# An antibody Fv against a bacterial SCP2 domain-containing protein

The starting design was an antibody Fv that sat with both chains across a loop and neighbouring strands of its target, a bacterial SCP2 domain-containing protein. All structures and binding changes here were predicted by computer, not observed in experiments.

Target sequence: MSASDTRKQILETIDRLLADVPAFRRLRLVLQVTLRARGGDAPIWRVELPARKVVREPAPDARLYVEMAREEFNRLAGAGFHDWAESFQRGRVRVTGDSAVVRLLGEVGRRALARAPAGRTSRAGAG

Starting design: VH: QVQLQQSGPDVVRPGVSVKISCKGSGYNFTERRMHWVKQSHAKSLEWIGVIDPKYAKAKYNQKFKGKAAITVDKSSSTAYLELARLTSEDSAIYYCASQERGSAMDYWGQGTSVTVSS VL: DIVLTQSPATLSVTPGDSVSLSCRASQTVLKHLHWYQQKSHESPRLLIKYASTLESGIPSRFSGSGSGTDFTLSINSVETEDFGMYFCQQYDLGRWTFGAGTKLELK

Numbering ran sequentially along each chain. At the centre lay the target loop from E57 to R63. Heavy-chain CDR-H2 covered its P58 and P60, heavy-chain R33 hydrogen-bonded to its backbone, and light-chain Y91 and W96 met its D61. Farther out, light-chain D92 formed a salt bridge with target R28.

## Light-chain H32->R

The first mutant, light-chain H32->R in CDR-L1, greatly underperformed the starting design in silico. Histidine had hydrogen-bonded to target R63 and rested against target V101. With arginine, no reliable pose emerged, possibly because a long, positive side chain was repelled by R63.

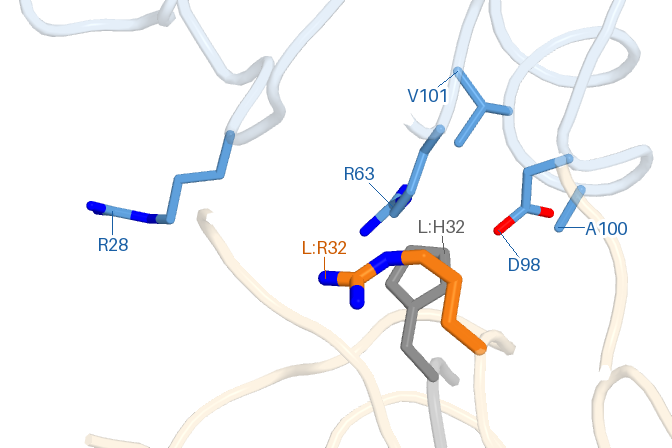
Light-chain H32->R near target R63, D98 and V101, with the old side chain gray, the new one orange and target residues blue. The close-ups each come from a single predicted structure, whose polar contacts are dashed; the description keeps to bonds found in a majority of the models.

## Light-chain W96->Y

Predicted affinity was far lower with light-chain W96->Y in CDR-L3. Tryptophan had lain against target D61, and the mutant could not be placed with confidence. Tyrosine's smaller ring may have left that space poorly filled.

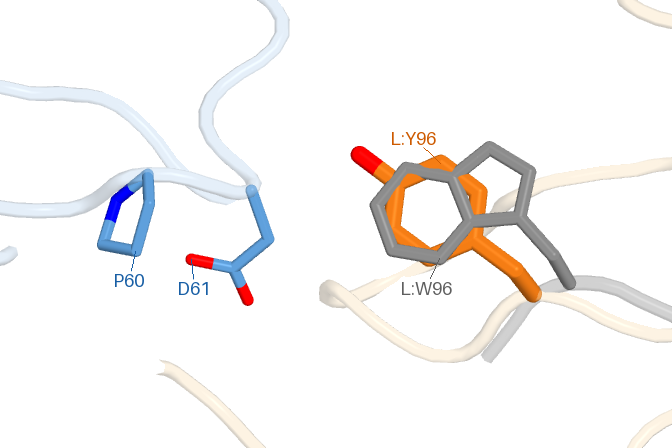
Light-chain W96->Y beside target P60 and D61.

## Heavy-chain R33->Q and Y55->K

Together, heavy-chain R33->Q and Y55->K were predicted to be very harmful. The CDR-H1 arginine had hydrogen-bonded to target Y65 and the backbone of target P60 and A62, while the CDR-H2 tyrosine had covered target I44 and P58. The new complex was too uncertain to interpret, and neither change could be blamed alone.

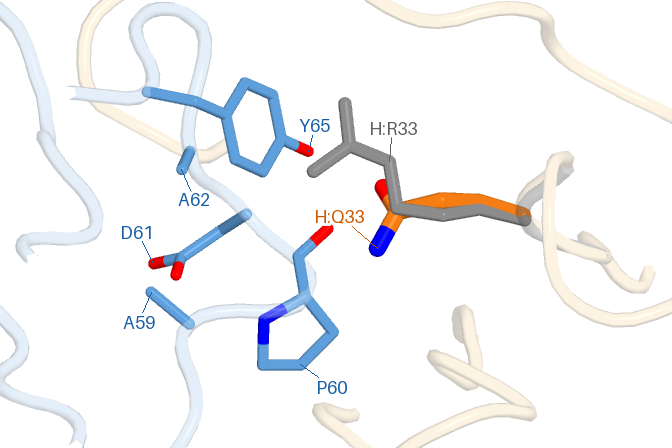
Heavy-chain R33->Q, overlaid on the earlier design's pose, near target P60, A62 and Y65.

## Light-chain W96->V

Light-chain W96->V underperformed badly in silico and gave no dependable pose. Neither a smaller aromatic nor a branched hydrophobe had replaced tryptophan against target D61, suggesting that the breadth of the indole ring mattered.

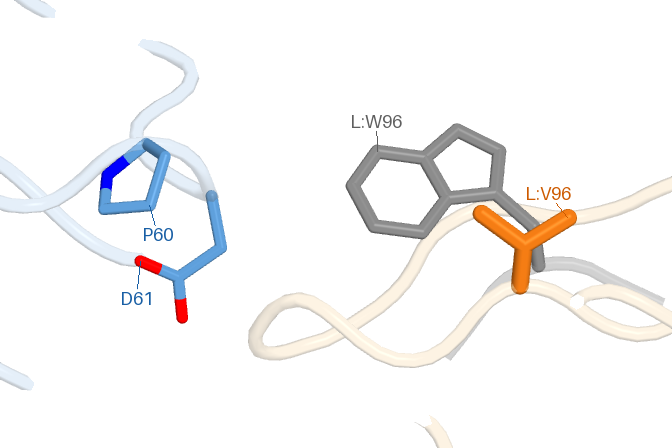
Light-chain W96->V beside target P60 and D61.

## Heavy-chain K57->Y

With heavy-chain K57->Y in CDR-H2, predicted affinity was higher, and this mutant became the working design. Lysine had formed a salt bridge with target E57 and touched target P58 and P60. Tyrosine kept the proline contacts, lay along E57 and hydrogen-bonded to it.

Meanwhile, heavy-chain K59 took over the salt bridge to target E57, and light-chain Y91 settled against target D61. Aromatic rings pair well with proline, so the design plausibly gained a better fit while E57 kept a charged partner.

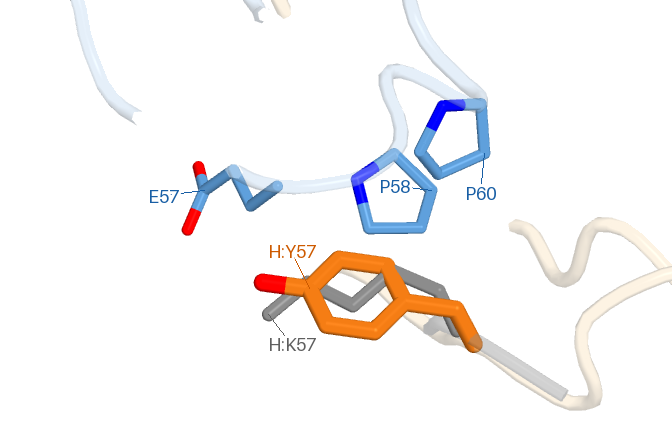
Heavy-chain K57->Y with target E57, P58 and P60.

## Heavy-chain V50->F and light-chain G94->Y

Combining heavy-chain V50->F with light-chain G94->Y put predicted affinity far below that of the working design. The CDR-H2 valine had rested on target P60, and the CDR-L3 glycine had only grazed target V30 and D61. Either new ring might have crowded the interface, but there was no trustworthy pose to check.

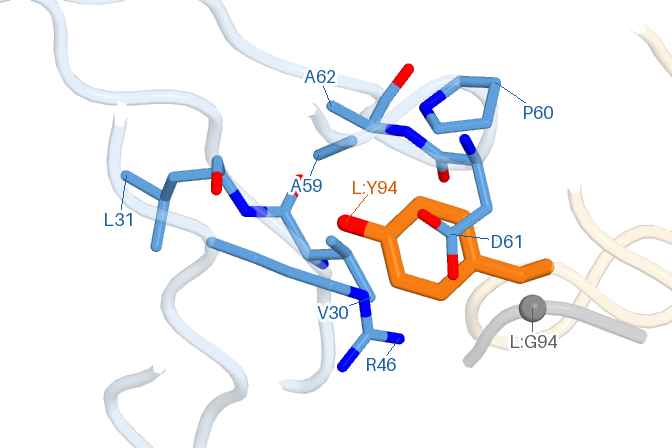
Light-chain G94->Y, overlaid on the earlier design's pose, near target V30, R46 and D61.

## Heavy-chain Y55->P

Heavy-chain Y55->P was predicted to be severely harmful. It removed the ring that had covered target I44 and P58, and the Fv's position became uncertain. Proline also restricts the backbone, so it may have distorted CDR-H2.

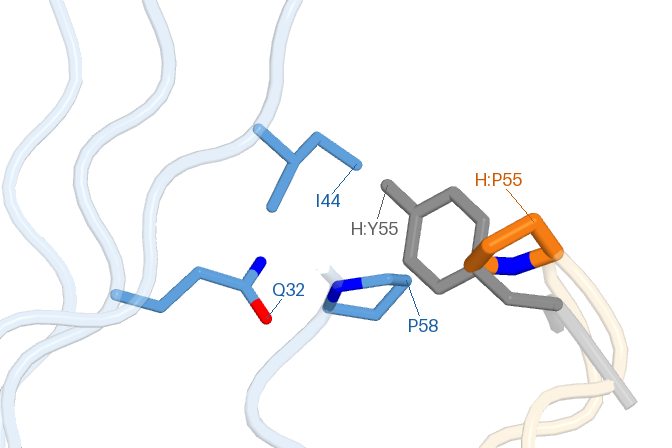
Heavy-chain Y55->P near target Q32, I44 and P58.

## Heavy-chain D52->A and light-chain K31->F

The mutant carrying heavy-chain D52->A and light-chain K31->F outperformed the working design in silico, and both changes were kept. In CDR-H2, alanine touched target P60 as aspartate had, perhaps sparing the cost of burying a charge against a nonpolar ring. In CDR-L1, neither lysine nor phenylalanine made a lasting target contact at this stage.

Elsewhere, heavy-chain Y55 gained a hydrogen bond to target Q32, heavy-chain R101 shifted its packing from target Y65 to G97, and light-chain Y91 stopped leaning on target D61. The credit could not be divided between the changes.

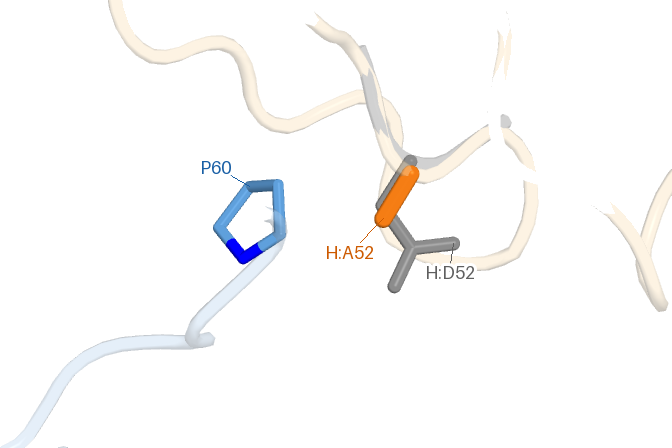
Heavy-chain D52->A beside target P60.

## Light-chain L93->I

Predicted affinity was lower after light-chain L93->I in CDR-L3. Isoleucine kept leucine's contacts with target R28 and L29 and also reached target E48, while heavy-chain Y55 lost its hydrogen bond to target Q32. The local contacts did not explain the decline.

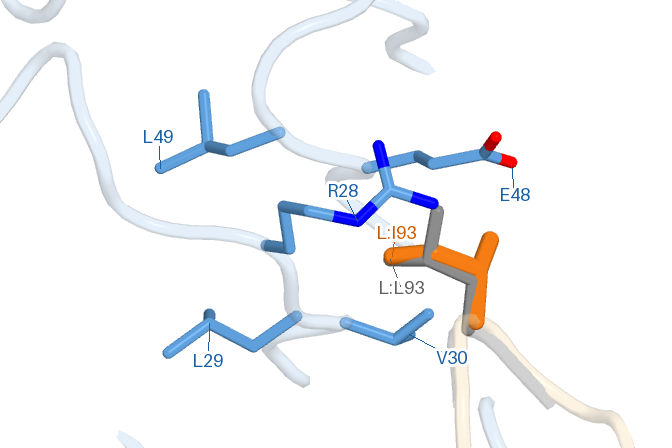
Light-chain L93->I near target R28, L29 and E48.

## Heavy-chain Y57->G

Heavy-chain Y57->G underperformed by a wide margin in silico. Glycine had no side chain to hydrogen-bond with target E57 or cover target P58 and P60, and no convincing pose was found. A more flexible CDR-H2 may have added to the cost.

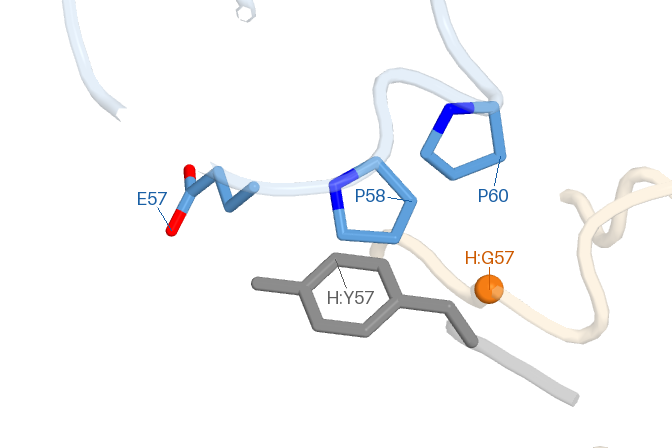
Heavy-chain Y57->G with target E57, P58 and P60.

## Heavy-chain A58->L and light-chain G94->T

Heavy-chain A58->L with light-chain G94->T was predicted to be very harmful. The CDR-H2 alanine had only brushed target P60, as the glycine had brushed target V30 and D61. The mutant's placement was unresolved. Small residues may have been needed for clearance or loop shape, though neither site was tested alone.

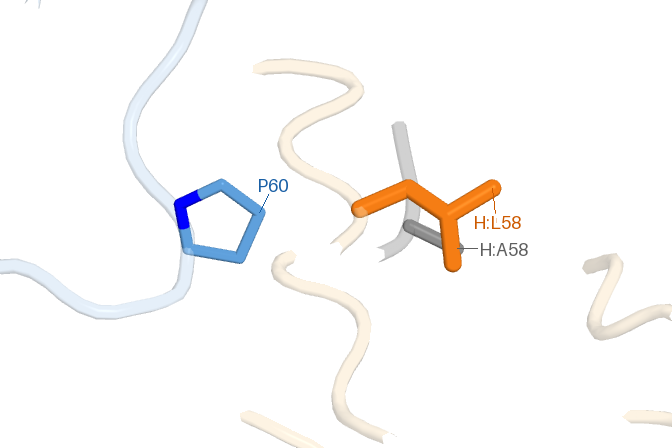
Heavy-chain A58->L, overlaid on the earlier design's pose, beside target P60.

## Heavy-chain K59->M

After heavy-chain K59->M in CDR-H2, predicted affinity was much lower. Lysine had lain against target R46, P60 and D61 and formed a salt bridge with target E57. Methionine kept only the P60 and D61 contacts. The salt bridge apparently outweighed any repulsion between the lysine and target R46.

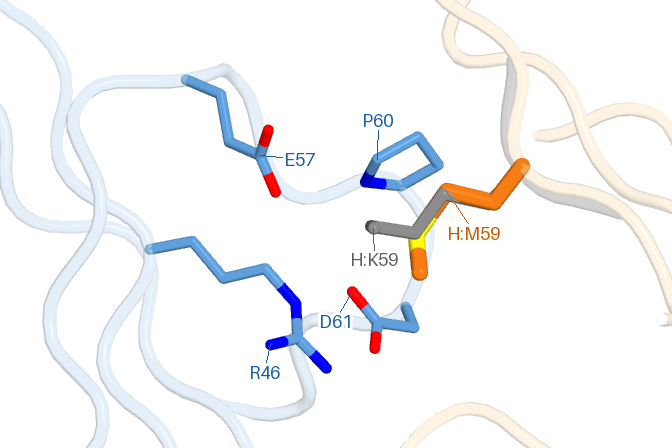
Heavy-chain K59->M among target R46, E57, P60 and D61.

## Heavy-chain R101->M and light-chain G94->A

The pairing of heavy-chain R101->M and light-chain G94->A underperformed in silico. The CDR-H3 arginine had hydrogen-bonded to target T96, rested on target G97 and made a backbone-to-backbone hydrogen bond with target D98. Methionine touched only target Y65.

The alanine pressed on target D61, which glycine had merely skimmed, and light-chain L93 lost contact with target R28. The missing hydrogen bonds were a plausible cause, but so was a disturbed CDR-L3.

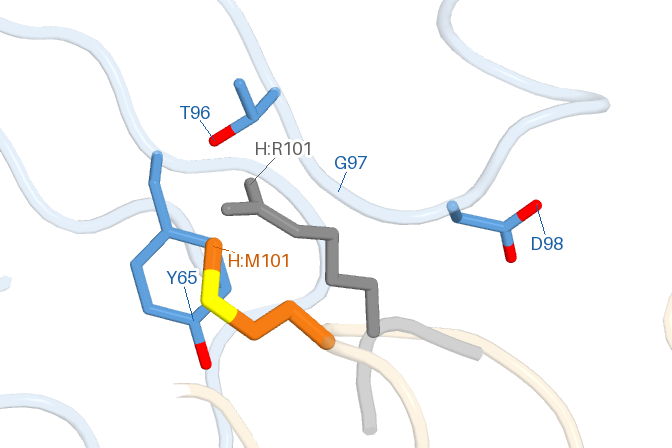
Heavy-chain R101->M near target Y65, T96, G97 and D98.

## Heavy-chain Y57->K and light-chain L93->P

Predicted affinity was far lower with heavy-chain Y57->K and light-chain L93->P. The first change undid the earlier gain beside target E57, and the second removed the leucine lying against target R28 and L29. No clear binding arrangement emerged. Because the starting design had tolerated that lysine, proline in CDR-L3 probably contributed.

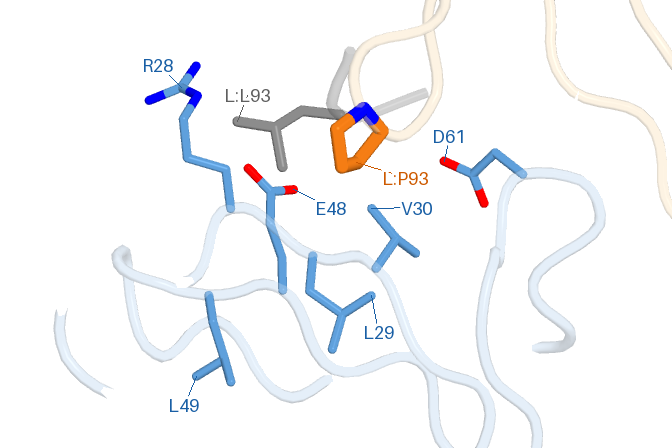
Light-chain L93->P, overlaid on the earlier design's pose, near target R28 and L29.

## Light-chain H32->D

Light-chain H32->D was predicted to be helpful and joined the working design. By then, histidine had only faint contact with target D98 and V101. Aspartate formed a salt bridge with target R63, although it sat near the like-charged target D98 and heavy-chain R33 lost its hydrogen bond to target Y65. Set beside the earlier arginine mutant, this suggested that complementing the charge of target R63 mattered most here.

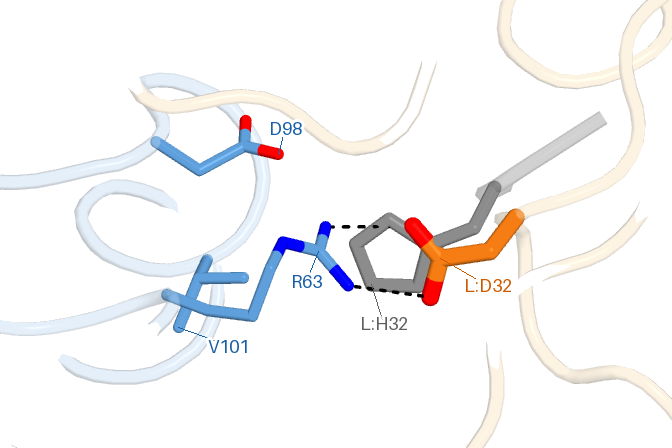
Light-chain H32->D with target R63, D98 and V101.

## Heavy-chain R33->I and light-chain F31->K

Heavy-chain R33->I with light-chain F31->K greatly underperformed in silico. Isoleucine lost arginine's hydrogen bonds to the backbone of target P60 and A62 and scarcely reached P60. The phenylalanine had by now settled against target A100, V101 and L104, a nonpolar helical patch that lysine did not engage.

Heavy-chain S103 also lost contact with target R63, as did light-chain Y50 with target A100. Either change could have driven the decline.

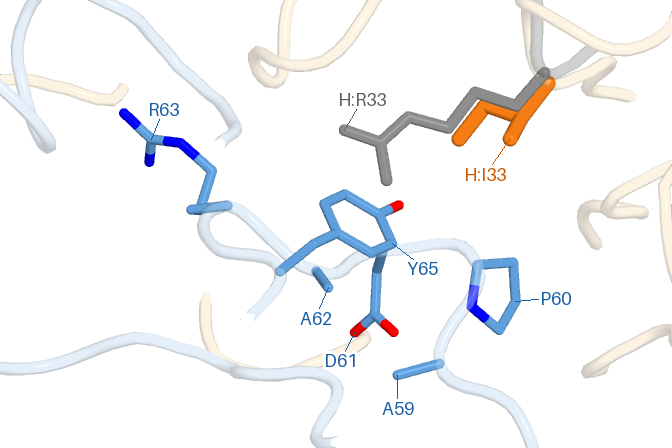
Heavy-chain R33->I near target P60, A62 and Y65.

## Heavy-chain R33->T and Y55->F

Heavy-chain R33->T with heavy-chain Y55->F was predicted to be harmless, but offered no clear gain and was not kept. Phenylalanine preserved the contacts with target I44 and P58, suggesting that the ring mattered more than the hydroxyl.

Threonine lost the hydrogen bonds to the target backbone and hardly reached target P60, much like isoleucine. Arginine was therefore replaceable in this pairing. That pointed toward light-chain F31->K as a cause of the previous decline, although threonine might simply have fitted better, or heavy-chain F55 might have compensated.

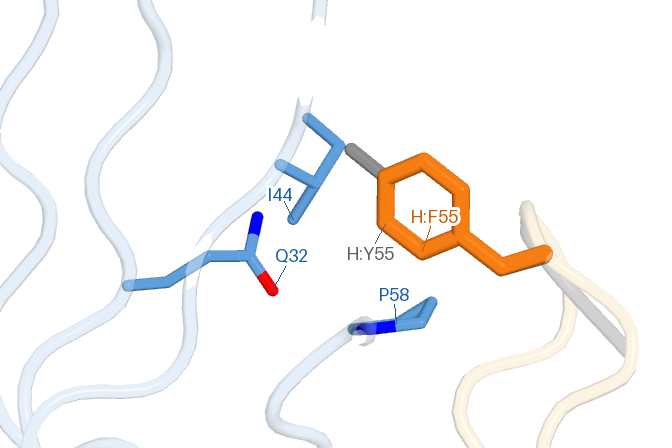
Heavy-chain Y55->F near target Q32, I44 and P58.

## The changes carried forward

The best design carried heavy-chain D52->A and K57->Y with light-chain K31->F and H32->D. Its predicted affinity was far higher than that of the starting design, and its interface was modelled with confidence.

Final design: VH: QVQLQQSGPDVVRPGVSVKISCKGSGYNFTERRMHWVKQSHAKSLEWIGVIAPKYAYAKYNQKFKGKAAITVDKSSSTAYLELARLTSEDSAIYYCASQERGSAMDYWGQGTSVTVSS VL: DIVLTQSPATLSVTPGDSVSLSCRASQTVLFDLHWYQQKSHESPRLLIKYASTLESGIPSRFSGSGSGTDFTLSINSVETEDFGMYFCQQYDLGRWTFGAGTKLELK

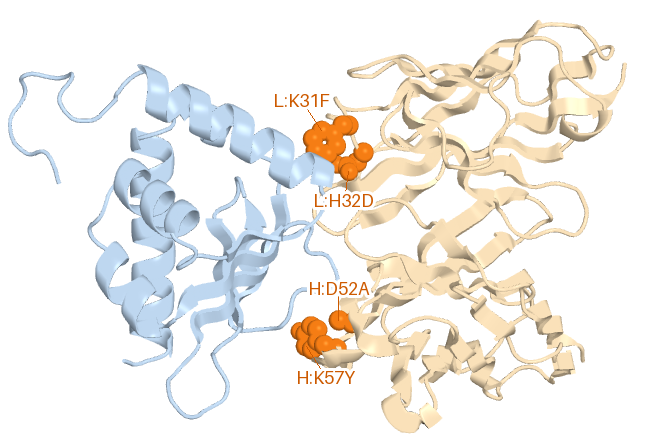
The final complex, with the target pale blue, the binder pale orange and side chains that differ from the start as orange spheres.

## What this target wanted from a binder

The predictions favored close coverage of the target loop from E57 to R63. On the heavy-chain side, that meant an aromatic ring at 55 against target I44 and P58, tyrosine at 57 over target P58 and P60, and lysine at 59 paired with target E57. On the light-chain side, it meant tryptophan at 96 against target D61, aspartate at 32 facing target R63, and leucine at 93 beside target R28 and L29.

With less certainty, because the changes came in pairs, they favored a small nonpolar residue at heavy-chain 52, phenylalanine at light-chain 31 by the target helix, and arginine at heavy-chain 101. Heavy-chain 33 accepted arginine or, alongside heavy-chain F55, threonine.

They argued against arginine at light-chain 32, smaller residues at light-chain 96, glycine at heavy-chain 57, proline at heavy-chain 55 and loss of the charge at heavy-chain 59. Paired changes also cautioned against proline at light-chain 93 and added bulk at heavy-chain 50, heavy-chain 58 or light-chain 94.